# Nanobody variants against a *Schistosoma mansoni* calcium-binding protein

The target was a calcium-binding protein from *Schistosoma mansoni*.

Target sequence: MVNRTEAAQLLKHLDRDKSGKISSQELMEFLHTVNCPFKKEQVEKFIKQHDKDGDGQLNTDELLDVLCS

Starting nanobody, numbered sequentially along the chain: EVQLLESGGGEVQPGGSLRLSCAASGFTSHYSFESWYRQAPGKQREWVSTIVAPTLTSYAESVKGRFTISRDNAKNTLYLQMSSLRAEDTAVYYCAKYIFVVDPPYGPLHIYDYWGQGTLVTVKP

Computed backbone of the complex, before any changes:
Amino acid sequence: MVNRTEAAQLLKHLDRDKSGKISSQELMEFLHTVNCPFKKEQVEKFIKQHDKDGDGQLNTDELLDVLCS
Amino acid sequence: EVQLLESGGGEVQPGGSLRLSCAASGFTSHYSFESWYRQAPGKQREWVSTIVAPTLTSYAESVKGRFTISRDNAKNTLYLQMSSLRAEDTAVYYCAKYIFVVDPPYGPLHIYDYWGQGTLVTVKP
Repeated sequence: MVNRTEAAQLLKHLDRDKSGKISSQELMEFLHTVNCPFKKEQVEKFIKQHDKDGDGQLNTDELLDVLCS
Repeated sequence: EVQLLESGGGEVQPGGSLRLSCAASGFTSHYSFESWYRQAPGKQREWVSTIVAPTLTSYAESVKGRFTISRDNAKNTLYLQMSSLRAEDTAVYYCAKYIFVVDPPYGPLHIYDYWGQGTLVTVKP
């Protein structure tokens, strides 16, 4: 059971520069915190699939919509 | 009371398939990642797979292409579909749930891990 408010707090914590966007590096660092080795290409592909602006980042609302399930 | 319960293990011939399930109950509404780990006799526990989102999954090289992780959110159940099984896949398989908590308003991130008791998969030589 995922609570969107709690998931948003997590994503806000990951957005270190408070840009409203999550970079591939920020997401990679978090995934490595839980010892889940994702390849850079997997994370970049994931971001590209949801990146409306094409800048290589996701806004936090976009990421939250994908992660909430 | 928080509980993770694995099922679906058993004996199988080489090349066979099994689907493992992990039912979660009693968890609070915190965001989580879910993983499978395994431990063969006499070896350290090793990571098998993690699911972050339906389109963001990762696998150990030793199982890539043969195992598929998935989740049914309505049933709060994690799955591992195993195919092309080999003798070296023999192990006790554990599901793990990582809970992420940020202390309000700007506190540090806490990571809590919960584990099931495991389900045995035996692939005959």

Nothing was measured in the laboratory: all structures and effects on binding were computed.

## CDR1 and CDR2 contacts

Following the mutations H to N at position 30 and T to I at position 55, the predicted complex was less stable than that of the starting design. Binder H30 had hydrogen-bonded to and rested against target E6, while T55 only grazed target F46, Q49 and H50. The variant could not be placed reliably, and neither mutation could be singled out.

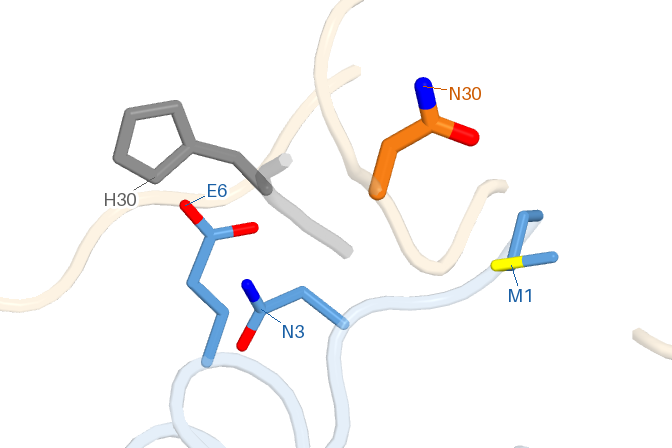
H to N at position 30 near target M1, N3 and E6, with the old side chain gray, the new one orange and target residues blue. Each close-up shows one of several predicted models, with close polar atoms joined by dashes; the discussion ignores those that don't recur across predictions.

The next step modified the binder through F to V at position 33 and S to F at position 58, and its predicted affinity rose. V33 kept target F30 and V34 but released L31. Position 58 traded a hydrogen bond to the backbone of target P37 for packing against L31, C36, F38 and Q42. An aromatic ring plausibly suited this largely nonpolar patch, although neither mutation was tested alone. This variant became the template, the best design so far and the basis for further mutation.

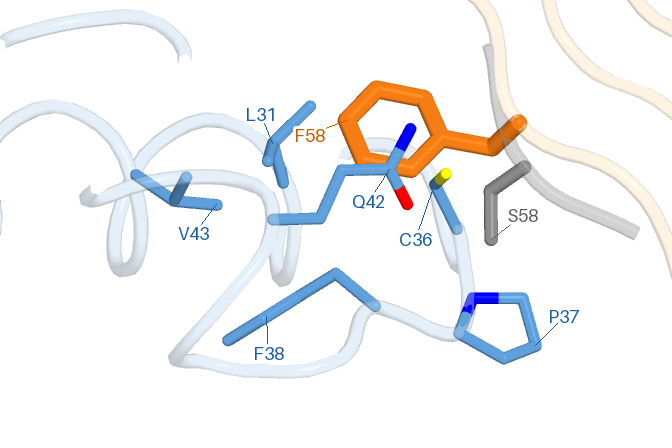
S to F at position 58, with target L31, C36, P37, F38 and Q42.

For S to H at position 29 with T to P at position 57, computed binding showed a loss relative to the template. H29 made a backbone hydrogen bond with target N3, but position 57 lost its own to target Q42. Proline lacks an amide hydrogen, which may explain the broken bond.

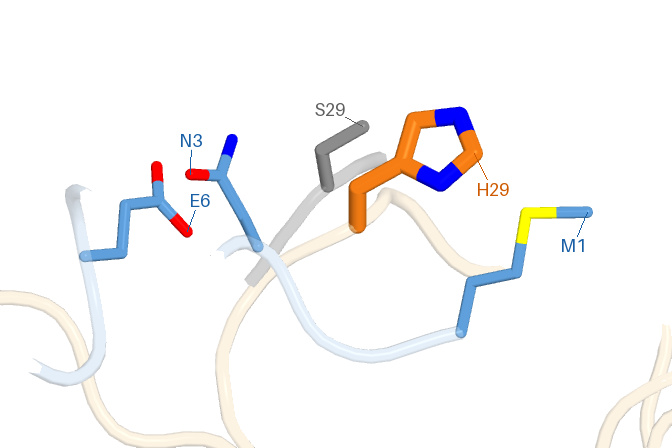
S to H at position 29, with target M1, N3 and E6.

By the model's reckoning, P to G at position 54 with F to L at position 58 gave a far weaker binder than the template. P54 had lain against target S69, and F58 against the patch around target F38. No dependable structure emerged, so a looser CDR2 and the missing ring remained only possible causes.

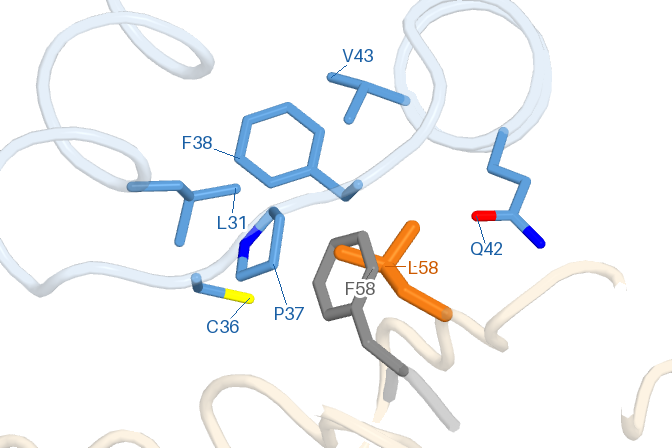
F to L at position 58, with target L31, C36, F38 and Q42.

## Position 31 and the CDR2 surface

With Y to W at position 31, modelled affinity appeared higher than the template's. Tryptophan retained this CDR1 position's contacts with target V2, A7, L10 and L67 and also reached F30. Hydrogen bonds formed from its backbone to target E6 and from its side chain to the backbone of target L67. The larger ring probably filled the nonpolar site better while supplying a well-placed donor. W31 was carried forward.

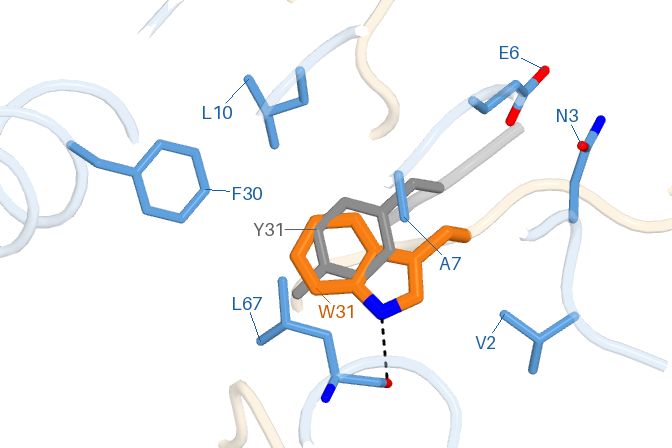
Y to W at position 31, with target E6, A7, L10, F30 and L67.

In the new template, W to V at position 31 lowered predicted binding. Valine touched only target A7 and L10 and made neither hydrogen bond, suggesting that it was too short to span the site.

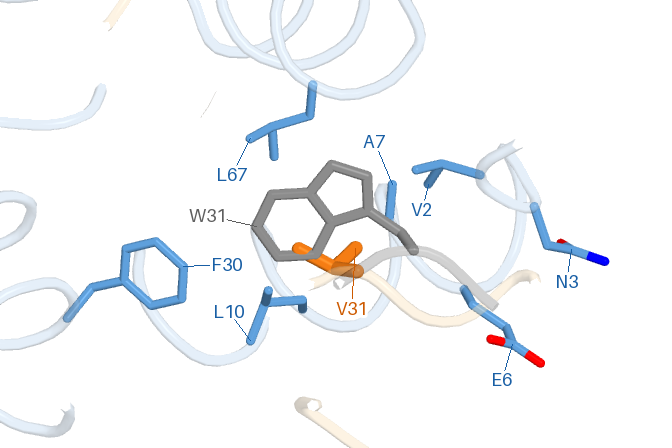
W to V at position 31, with target A7, L10, F30 and L67.

Following L to T at position 56, the modelled complex was much less stable. This CDR2 leucine had leaned on target F46, which a smaller, polar threonine would probably cover poorly. The variant's binding geometry was too uncertain to confirm this.

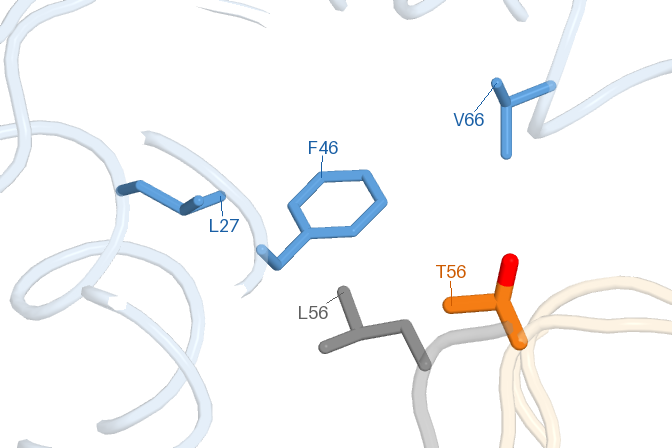
L to T at position 56, with target L27, F46 and V66.

When the binder was modified through W to F at position 31, its expected affinity fell. Phenylalanine preserved most contacts but lost target F30 and the hydrogen bond to the backbone of target L67. Tryptophan's reach and ring NH thus seemed to matter beyond aromatic character alone.

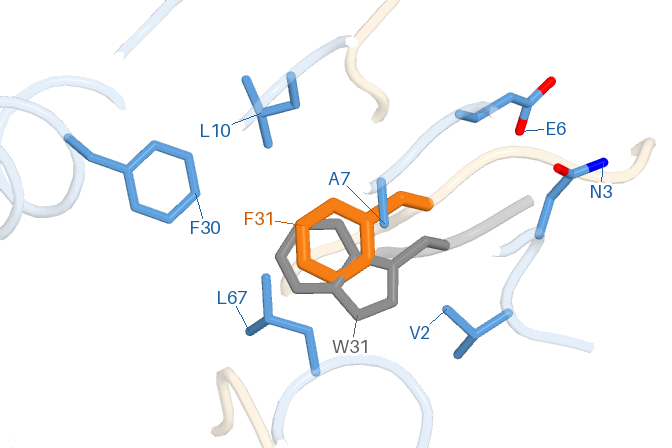
W to F at position 31, with target A7, L10, F30 and L67.

Binding was computed for T to V at position 50, and the result was a large loss relative to the template. Both residues touched target C36 from CDR2, so the direct contact offered no explanation. Replacing the hydroxyl with a methyl may have shifted the interface: binder Y37 and W47 gained contacts, while F58 left target C36 and T57 lost its bond to target Q42.

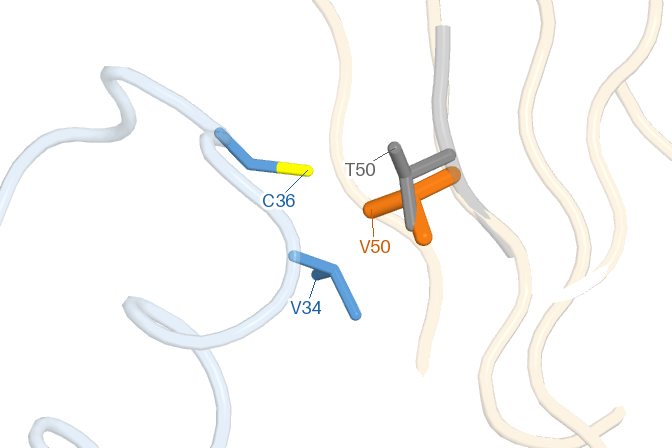
T to V at position 50, with target V34 and C36.

The model rated L to W at position 56 as far weaker in binding than the template. Tryptophan kept target F46 and added L27, L63 and L67, yet binder V33, A53 and T57 lost their respective interactions with target F30, L67 and Q42. Its bulk apparently displaced its neighbors. Together with the threonine result, this pointed to a need for a medium-sized nonpolar residue.

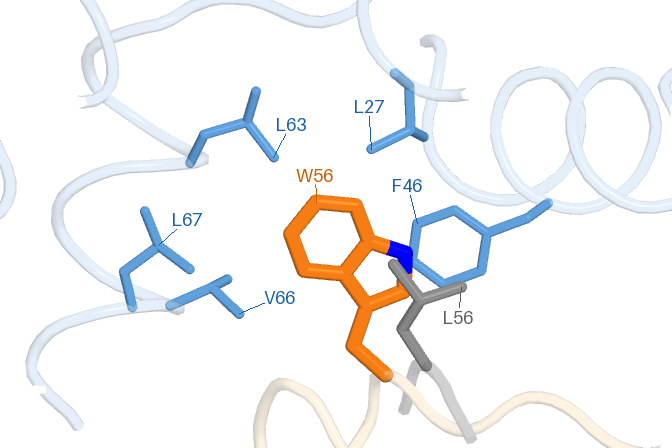
L to W at position 56, with target L27, F46, L63 and L67.

## CDR3 and the neighboring loops

Predicted affinity after L to H at position 109 was much lower than the template's. This CDR3 leucine had packed against target L10 and H13, whereas histidine made only a hydrogen bond to H13. The polar contact seemingly failed to repay the lost packing on the helix.

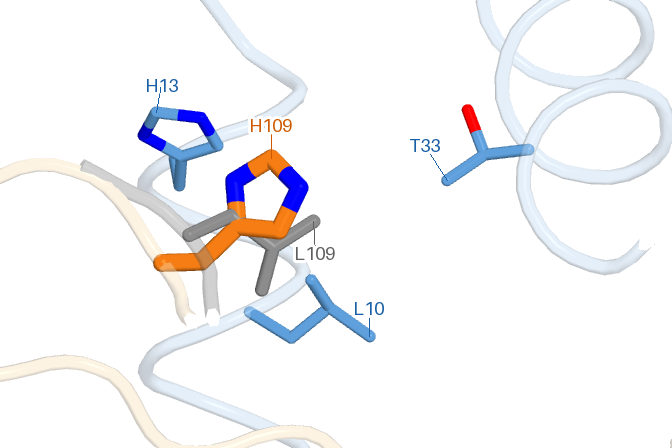
L to H at position 109, with target L10, H13 and T33.

In CDR2, P to L at position 54 sharply lowered computed binding, and the variant had no trustworthy placement. Proline only brushed target V66 and S69 in this template, too little to explain the loss. Since the glycine-containing variant had also fared badly, proline may have served to hold the loop's shape.

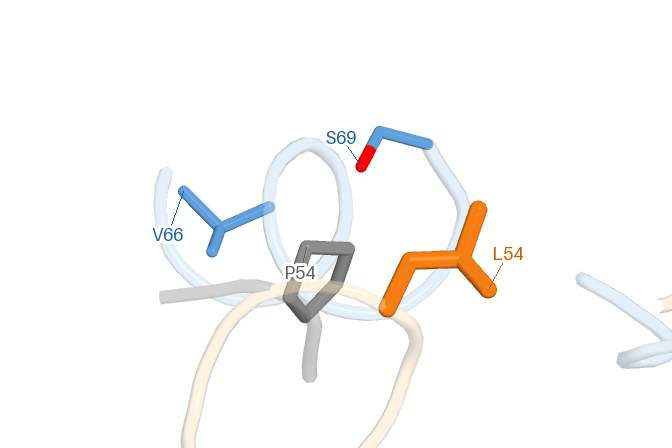
P to L at position 54, with target V66 and S69.

Following W to F at position 31 and V to I at position 33, the predicted complex was far less stable. F31 again lacked the contact with target F30 and the bond to target L67, while I33 kept target F30 but lost V34. The drop exceeded that for F31 alone, suggesting an added cost from isoleucine in this background.

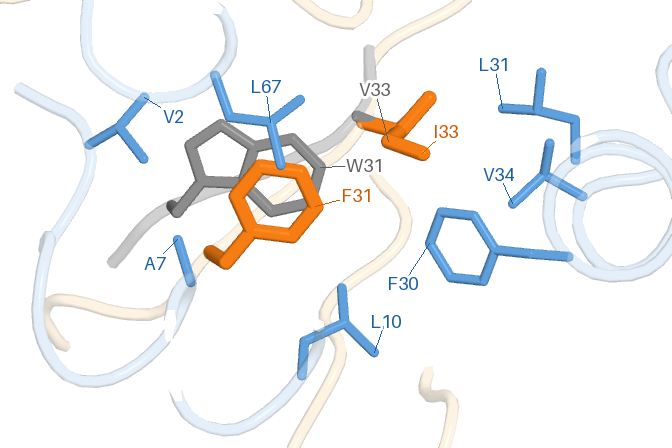
W to F at position 31 and V to I at position 33, with target L10, F30, V34 and L67.

The binder was then modified through G to D at position 107, and its modelled affinity rose. Both residues merely skirted target H13 from CDR3, so the contacts did not account for the gain. A less flexible loop or more favorable electrostatics could have contributed. D107 joined the template.

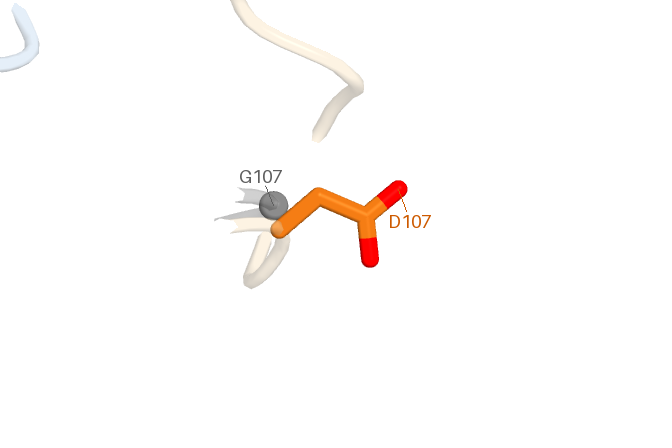
G to D at position 107, with no target residue near enough to be drawn.

For S to N at position 32 with F to N at position 100, the predicted result was a large loss of binding relative to the template. S32 had made no lasting target contact, whereas F100 had covered target L10, F30 and V34. Removing that nonpolar ring was the likelier cause, but the mutations were not separated and the bound arrangement was unresolved.

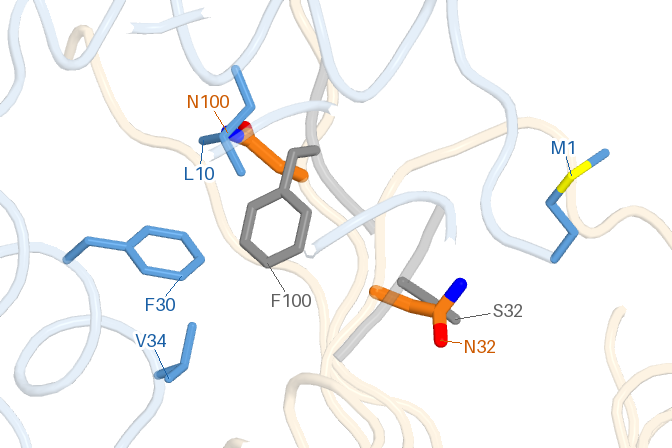
S to N at position 32 and F to N at position 100, with target M1, L10, F30 and V34.

By the model's estimate, S to H at position 32 with Y to F at position 98 made a much weaker binder. Position 98 still met target V34, and H32 scarcely reached target V2. Elsewhere, binder W31 and T57 lost their hydrogen bonds to target E6 and Q42, and V33 left target F30. Either mutation may have disturbed the seating of the loops.

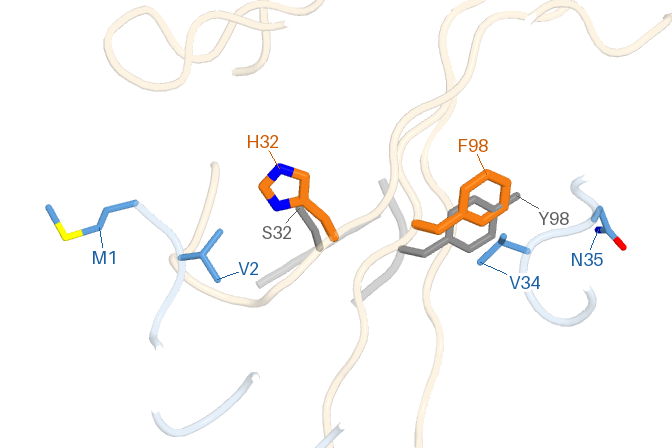
S to H at position 32 and Y to F at position 98, with target V2, V34 and N35.

With V to M at position 52, expected affinity was far lower than the template's. This CDR2 valine had lightly touched target L31 and L67; methionine pressed against both and against F30. However, binder V33, T57 and I111 lost their respective interactions with target V34, Q42 and T33. As at position 56, extra reach seemed to come at the expense of the surrounding fit.

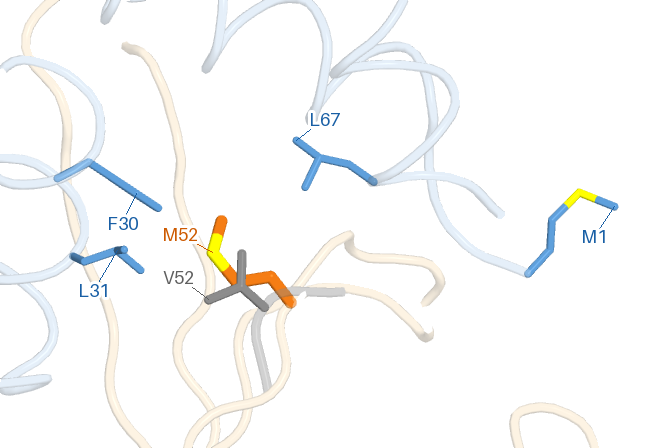
V to M at position 52, with target F30, L31 and L67.

## The whole interface

The best design combined F to V at position 33, S to F at position 58, Y to W at position 31 and G to D at position 107. It was predicted to bind far better than the starting nanobody, with a confidently modelled interface.

Final sequence: EVQLLESGGGEVQPGGSLRLSCAASGFTSHWSVESWYRQAPGKQREWVSTIVAPTLTFYAESVKGRFTISRDNAKNTLYLQMSSLRAEDTAVYYCAKYIFVVDPPYDPLHIYDYWGQGTLVTVKP

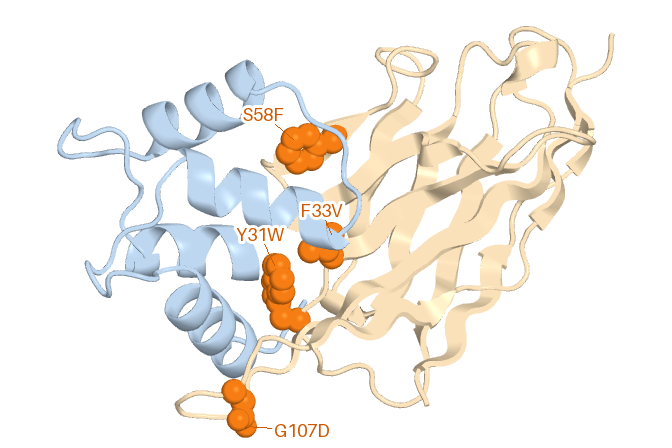
The final complex, with the target pale blue, the binder pale orange and side chains that differ from the start as orange spheres.

The predictions favored a binder with three aromatic anchors: W31 among target A7, L10, F30 and L67, F58 against target L31, C36 and F38, and F100 over target L10, F30 and V34. Support was clearest for W31, since the other two were changed only in pairs of mutations. Around them, the preferred side chains were nonpolar and modest in size, with valine at binder positions 33 and 52 and leucine at 56 and 109. Binder T50, P54 and D107 were also favored, for reasons their contacts left open.

Polar links from binder H30 to target E6, T57 to target Q42 and the unvaried E61 to target K39 completed the interface, and every variant seen to lose the Q42 bond had weaker predicted binding. The predictions argued against shrinking the anchors, putting polar residues on the nonpolar patches, and enlarging positions 52 or 56, where new contacts came with the loss of existing ones.